Interviewer: The target is an HTH HARE-type domain-containing protein from Bacteroidota: MLNKLTLHEAIIEVLESKPGKKATTQEIASEINSKKLYIRKDKQQLPAYQVMMRTKLAKGRYHHLFDFMEPDIVKLKNIYTLK

The starting nanobody, numbered sequentially: EVQLVESGGGLVQPGGSLRLSCAASGFTISSHVMSWVRQAPGKGLEWVSYITSILGTTNYADSVKGRFTISRDNSKNTLYLQMNSLRAEDTASYYCARYNLSYPTYDVWGQGTLVTVSS

Predicted starting complex, target first:
């Protein structure tokens, strides 16, 4: 079964519901798993470090969407405001 | 053809209420982040509210929080903005818009509907 959301889209959906649009990588992973917003091919639970890898690393590919605040907080940027 | 058409604007007294509608055609509104944006006479665009595609999470500009409510009726493919406790500073043309995460930016706009709040 194909995911309806990519991992970065699932992270966005979680952060939208959080105060300040931020949460820890563990909180994000837990909510993605519990709501099944993104399912790994191996069906294992999404670990917090994969959230960190997508938001902080990935050669900066997603830095236009997220701010990463050490050690483990991801904040959604204001992507819906007018440019 | 993709289209957004707003309606429901008009003249209303301070403290009054209006409900704006935005009928979408050519795409499914529940598949996109949808927003209301307004432009006061002689001013720039101001984001008002959005609703997310999958979870339907809503968010509001501080200036309207507690007074305005965004919602959608997926069976009618229609977005709504309930505006309560209207103030003179809410006077604006109100637009609905579809957000595209790939760009990212708003890629479909309605023509707007004018709301005038005046005694």
């Amino acid at each position: 079964m194909l995911n309806k959301l990519t991992l970065h889209e699932a992270i966005i959906e979680v952060l939208e519901s959080k105060p300040g649009k931020k949460a820890t990588t563990q909180e994000i992973a837990s909510e993605i798993n519990s709501k099944k917003l993104y399912i790994r091919k191996d069906k294992q639970q999404l670990p917090a470090y994969q959230v960190m890898m997508r938001t902080k690393l990935a050669k900066g590919r997603y830095h236009h969407l997220f701010d990463f605040m050490e050690p483990d907080i991801v904040k959604l940027k204001n992507i819906y405001t007018l440019k | 053809e993709v289209q957004l058409v707003e309606s429901g604007g008009g003249l209303v007294q301070p403290g009054g209420s209006l409900r704006l509608s935005c009928a979408a055609s050519g795409f499914t509104i529940s598949s996109h982040v949808m927003s209301w944006v307004r432009q006061a006479p002689g001013k720039g665009l101001e984001w008002v509210s959005y609703i997310t595609s999958i979870l339907g999470t809503t968010n509001y500009a501080d200036s309207v929080k507690g007074r305005f409510t965004i919602s959608r009726d997926n069976s009618k493919n229609t977005l709504y903005l309930q505006m309560n406790s209207l103030r003179a500073e809410d006077t604006a043309s109100y637009y609905c818009a579809r957000y595209n995460l790939s760009y990212p930016t708003y890629d479909v706009w309605g023509q707007g509907t004018l709301v005038t709040v005046s005694s």

Designer: All structures and binding outcomes here are computed predictions, not measurements.

Interviewer: The starting nanobody has no reliable pose to show contacts. Its S53->M in CDR2 and P104->V in CDR3 would impair target recognition. True?

Designer: Not true; predicted recognition improves, making this the baseline. M53 lies against target L5, E9 and E13, with a backbone hydrogen bond to E13, while V104 meets target H64 and I79. Added nonpolar contact may help, though neither substitution is isolated.

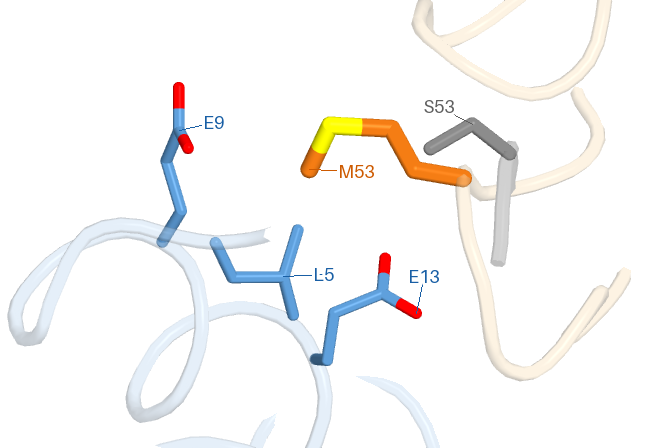
S53->M near target L5, E9 and E13, with the old side chain gray, the new orange and target residues blue. Here and below, any dashes link polar atoms that lie close in one sampled model; the text counts only contacts that most of the models share.

Interviewer: Binder L55 touches target E13 and L37; Y99 touches target I79 and Y80, hydrogen-bonding to I79's backbone. Can L55->F with Y99->L be regarded as beneficial?

Designer: Yes, the pair is predicted to help and joins the baseline. F55 additionally reaches target S17, E31 and K35, while L99 retains only Y80. The ring's broader coverage may outweigh the lost hydrogen bond.

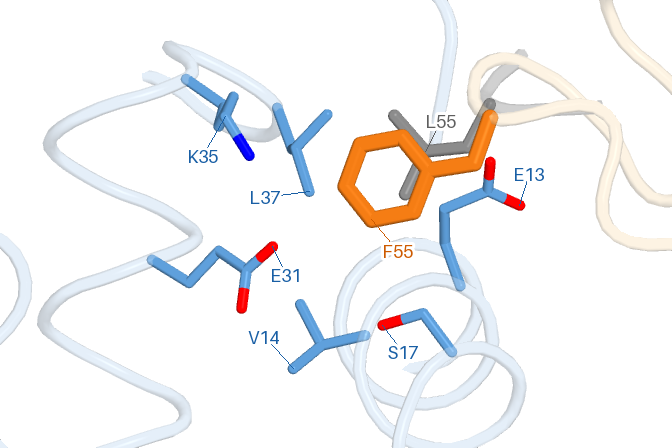
L55->F beside target E13, S17, E31, K35 and L37.

Interviewer: In CDR3, L101 rests on target E9 and I12, and Y106 on target L82. Any binding benefit from L101->M with Y106->T?

Designer: None. They're a large predicted liability. M101 trades target E9 for I79, and T106 has no stable contact. Lost packing at either position could be responsible.

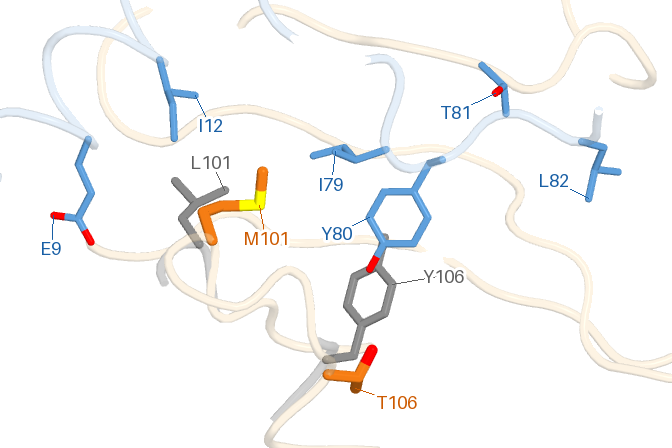
L101->M and Y106->T near target E9, I12, I79 and L82.

Interviewer: At those same binder positions, L101->F with Y106->P would impair recognition. True?

Designer: True, predicted recognition is impaired. F101 adds target E13 and P106 still touches L82, but binder M53 loses target E9 and E13. The ring may crowd its neighbor, although proline could also contribute.

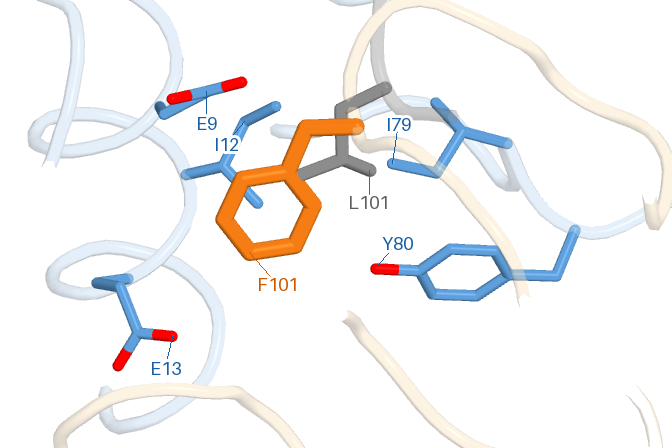
L101->F near target E9, I12 and E13.

Interviewer: Binder L99 sits against target Y80. Can L99->I be regarded as beneficial for engagement?

Designer: No, it is computed to be inconsequential. Isoleucine keeps that contact, so either branched hydrocarbon seems adequate. Leucine stays.

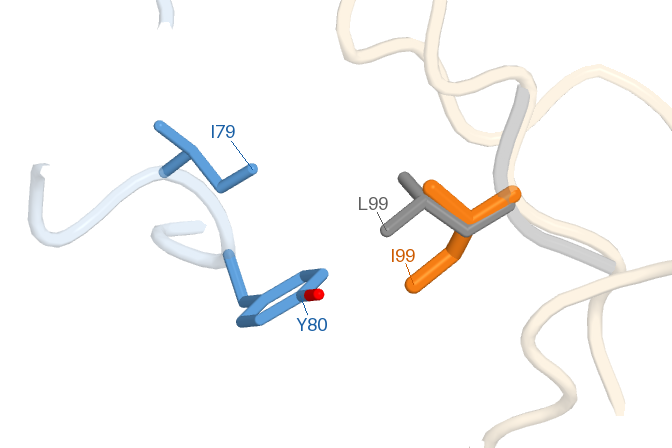
L99->I beside target I79 and Y80.

Interviewer: Any benefit from L101->S alone, where the binder's leucine covers target E9 and I12?

Designer: None. It's a predicted liability. Serine hydrogen-bonds to E9 but leaves I12, suggesting that a polar bond cannot replace leucine's fit against this helix.

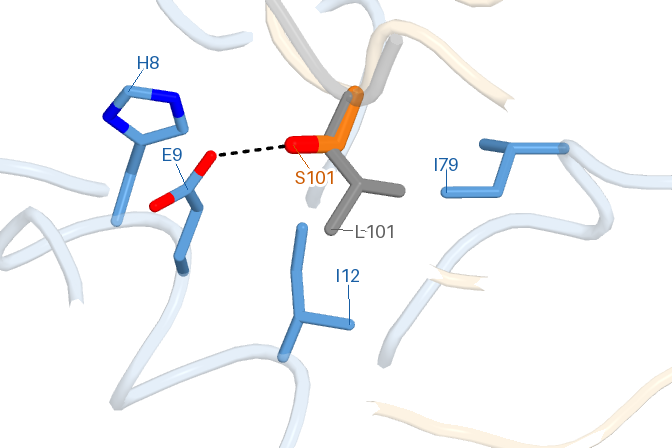
L101->S near target H8, E9 and I12.

Interviewer: In CDR1, S31 only grazes target K4 and L5. S31->I would impair recognition. True?

Designer: Not true; modelled recognition improves, and I31 enters the baseline. It settles against target K4, probably using the hydrocarbon stretch of that lysine.

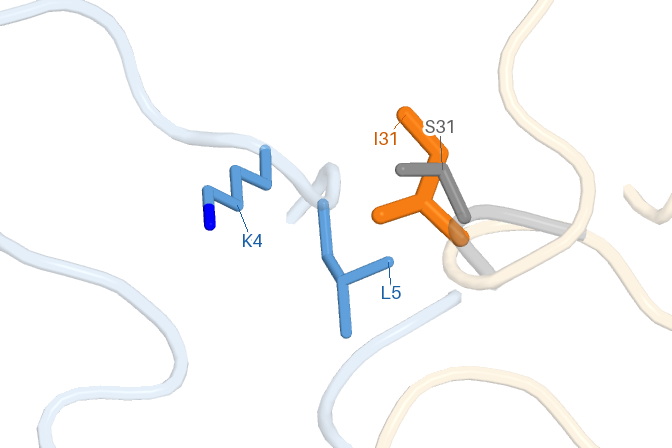
S31->I beside target K4 and L5.

Interviewer: Binder L99 and Y106 contact target Y80 and L82, respectively. Can L99->M with Y106->D be regarded as beneficial?

Designer: No, the pair is predicted to be detrimental. M99 adds target I79 and D106 hydrogen-bonds to Y80, but both position 106 and binder V37 lose target L82. Uncovering that leucine is a plausible cost.

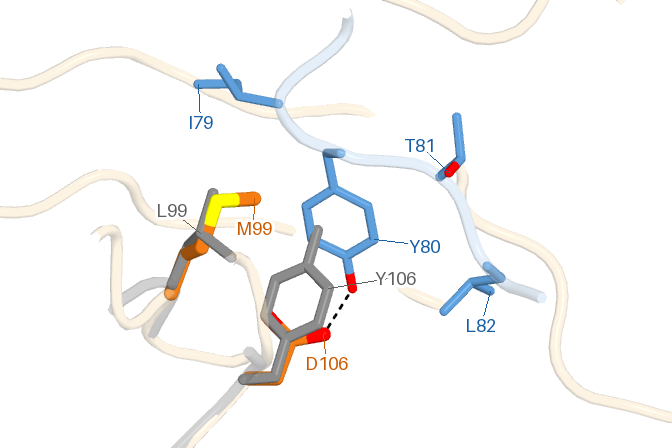
L99->M and Y106->D near target I79, Y80 and L82.

Interviewer: S102 in CDR3 hydrogen-bonds to target H8 and, through its backbone, to H64. Any benefit from S102->P?

Designer: No predicted benefit, no harm. Proline keeps the backbone bond and leans on target H8 and Y62, perhaps offsetting the lost hydroxyl. Serine stays.

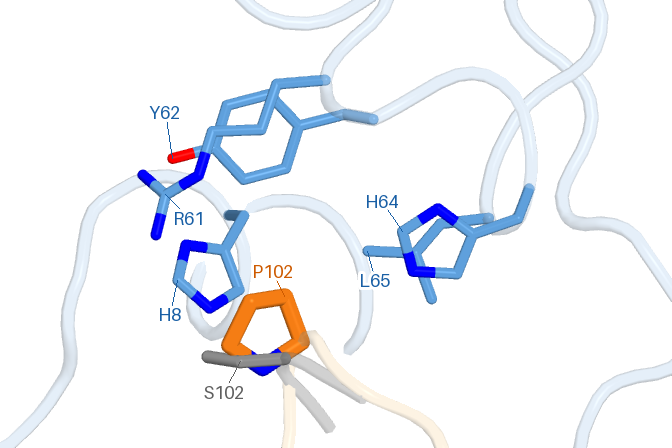
S102->P near target H8, Y62 and H64.

Interviewer: Y50 in CDR2 hydrogen-bonds to target E16 and K21 and touches E16 and Y80. Y50->A would impair recognition. True?

Designer: Not true; predicted recognition improves greatly, giving a new baseline. Alanine still touches target Y80, binder W47 now reaches it too, and binder N59 takes over both hydrogen bonds. The tyrosine probably obstructs a closer fit.

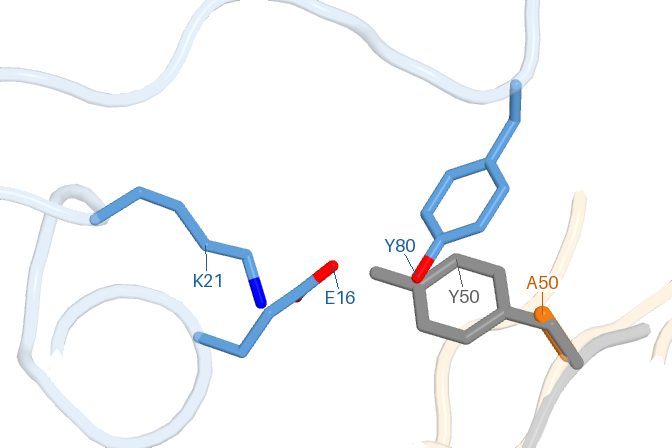
Y50->A near target E16, K21 and Y80.

Interviewer: Back at binder S102, bonded to target H8 and H64, can S102->H be regarded as beneficial?

Designer: No, it is inconsequential in the prediction, so serine remains. The H8 bond goes while the backbone bond to H64 persists. As with proline, the hydroxyl looks dispensable.

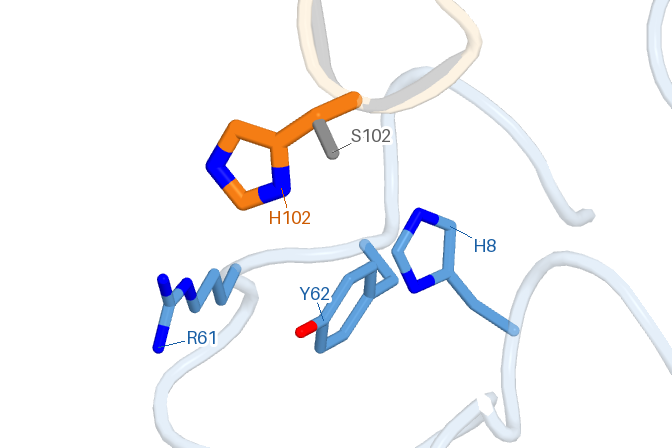
S102->H near target H8, R61 and Y62.

Interviewer: Binder L99 now touches both target I79 and Y80. Any benefit from L99->E?

Designer: None. It's a severe predicted liability. No reliable pose emerges, so new contacts are unknown, but burying a charge against this hydrophobic loop would likely be costly.

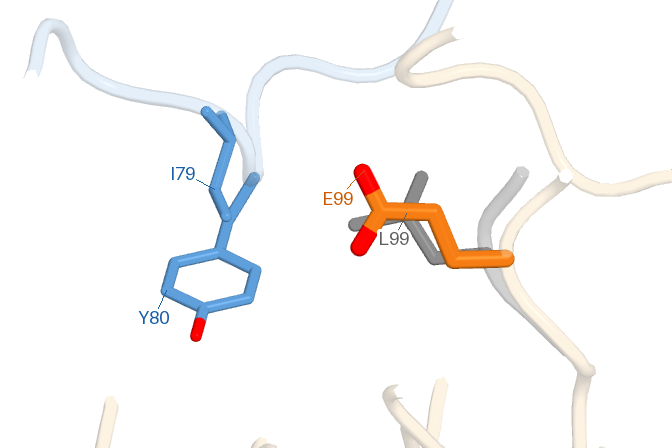
L99->E laid onto the baseline's pose, beside target I79 and Y80.

Interviewer: Binder M53 spans target L5, E9, I12 and E13, while T105 in CDR3 has no lasting contact. M53->S with T105->E would impair recognition. True?

Designer: True, predicted recognition is badly impaired. S53 hydrogen-bonds to target E13 but gives up methionine's packing, and E105 finds no stable partner. I suspect the lost packing, though the added charge may matter.

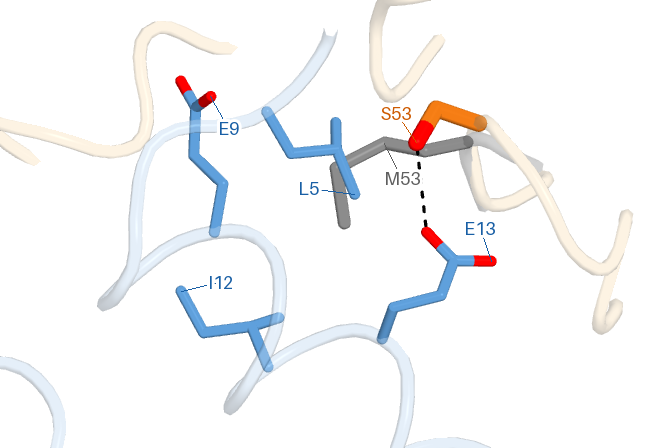
M53->S near target L5, E9, I12 and E13.

Interviewer: Can T105->R alone, at that unengaged binder position, be regarded as beneficial?

Designer: No, it is predicted to be inconsequential. Arginine also makes no steady contact, which may explain the indifference. Threonine stays.

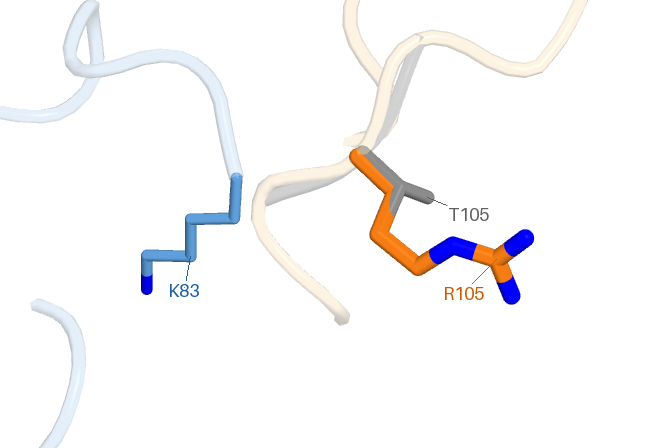
T105->R with target K83.

Interviewer: Any benefit from M53->A, shortening the binder side chain that covers target L5, E9, I12 and E13?

Designer: None. It's a predicted liability. Only a backbone hydrogen bond to E13 is left at this position, supporting the idea that methionine's long nonpolar reach matters.

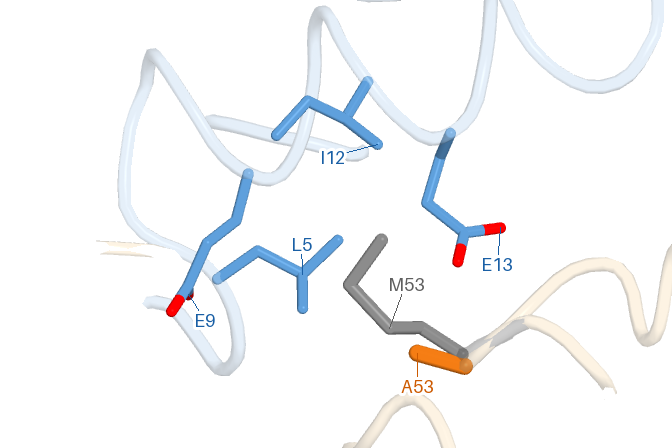
M53->A near target L5, E9, I12 and E13.

Interviewer: Binder F55 covers target E13, S17, E31, K35 and L37, with a backbone bond to E13. Binder N59 hydrogen-bonds to target E16 and K21 and touches Y80. F55->P with N59->D would impair recognition. True?

Designer: True, predicted recognition suffers greatly. Proline, lacking a backbone NH, loses the bond and touches only E13. D59 forms a salt bridge with target K21 but sits near negatively charged E16. Lost coverage and repulsion could both contribute.

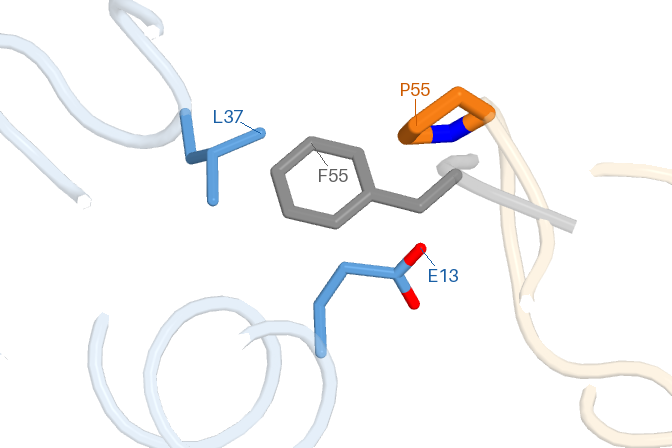
F55->P near target E13 and L37, with the old binder laid onto the new pose.

Interviewer: Can F55->K alone, replacing that broadly engaged binder ring, be regarded as beneficial?

Designer: No, it is predicted to be highly detrimental. The ring's contacts vanish, as do the backbone bonds from binder positions 54 and 55 to target E13. Lysine lands near target K35, so repulsion probably compounds the loss.

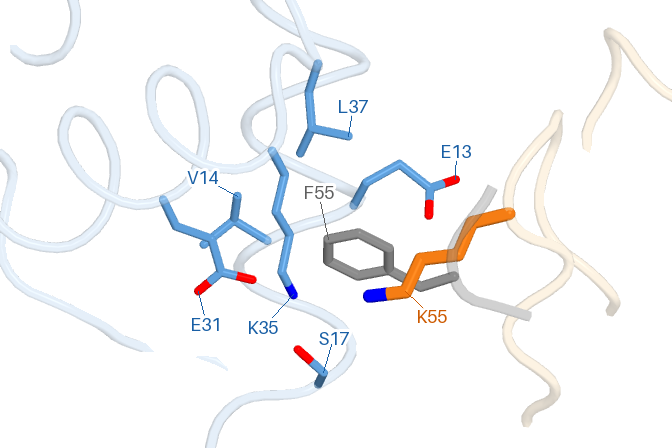
F55->K near target E13, E31, K35 and L37.

Interviewer: Which design is best overall?

Designer: The baseline carrying S31->I, Y50->A, S53->M, L55->F, Y99->L and P104->V. It has a confident pose and far better predicted binding than the start: EVQLVESGGGLVQPGGSLRLSCAASGFTISIHVMSWVRQAPGKGLEWVSAITMIFGTTNYADSVKGRFTISRDNSKNTLYLQMNSLRAEDTASYYCARLNLSYVTYDVWGQGTLVTVSS

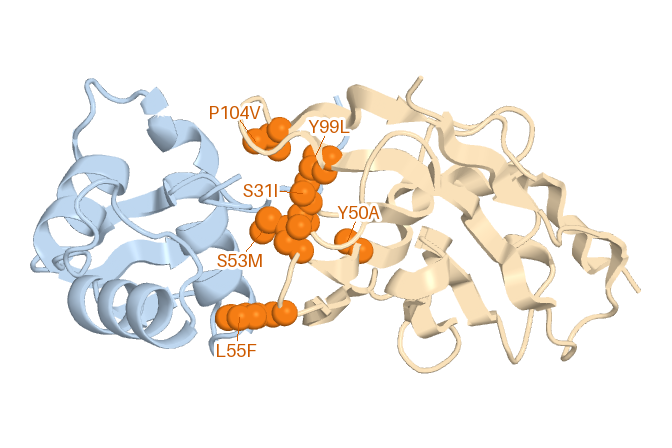
The final complex, with the target pale blue, the binder pale orange and side chains differing from the start as orange spheres.

Interviewer: What does this target want from a binder?

Designer: The predictions favor nonpolar coverage, even over charged residues. Around the target helix bearing E9, I12 and E13, that means a long side chain like methionine at binder position 53, an aromatic ring at 55 and leucine at 101. Binder I31 extends the coverage to target K4.

On the target's I79, Y80 and L82 loop, they favor leucine or isoleucine at binder position 99 and a small residue at 50, supported by binder V33, V37, W47, V104 and Y106. Hydrogen bonds run from the CDR2 backbone to target E13, from neutral binder N59 to target E16 and K21, and from the backbone at 102 to target H64. Binder position 102 tolerates proline or histidine, and 105 tolerates arginine.

The predictions argue against tyrosine at binder position 50, shrinking 53 or 101, negative charge at 99 and positive charge at 55. Replacing Y106 also looks risky, though that evidence comes only from paired substitutions.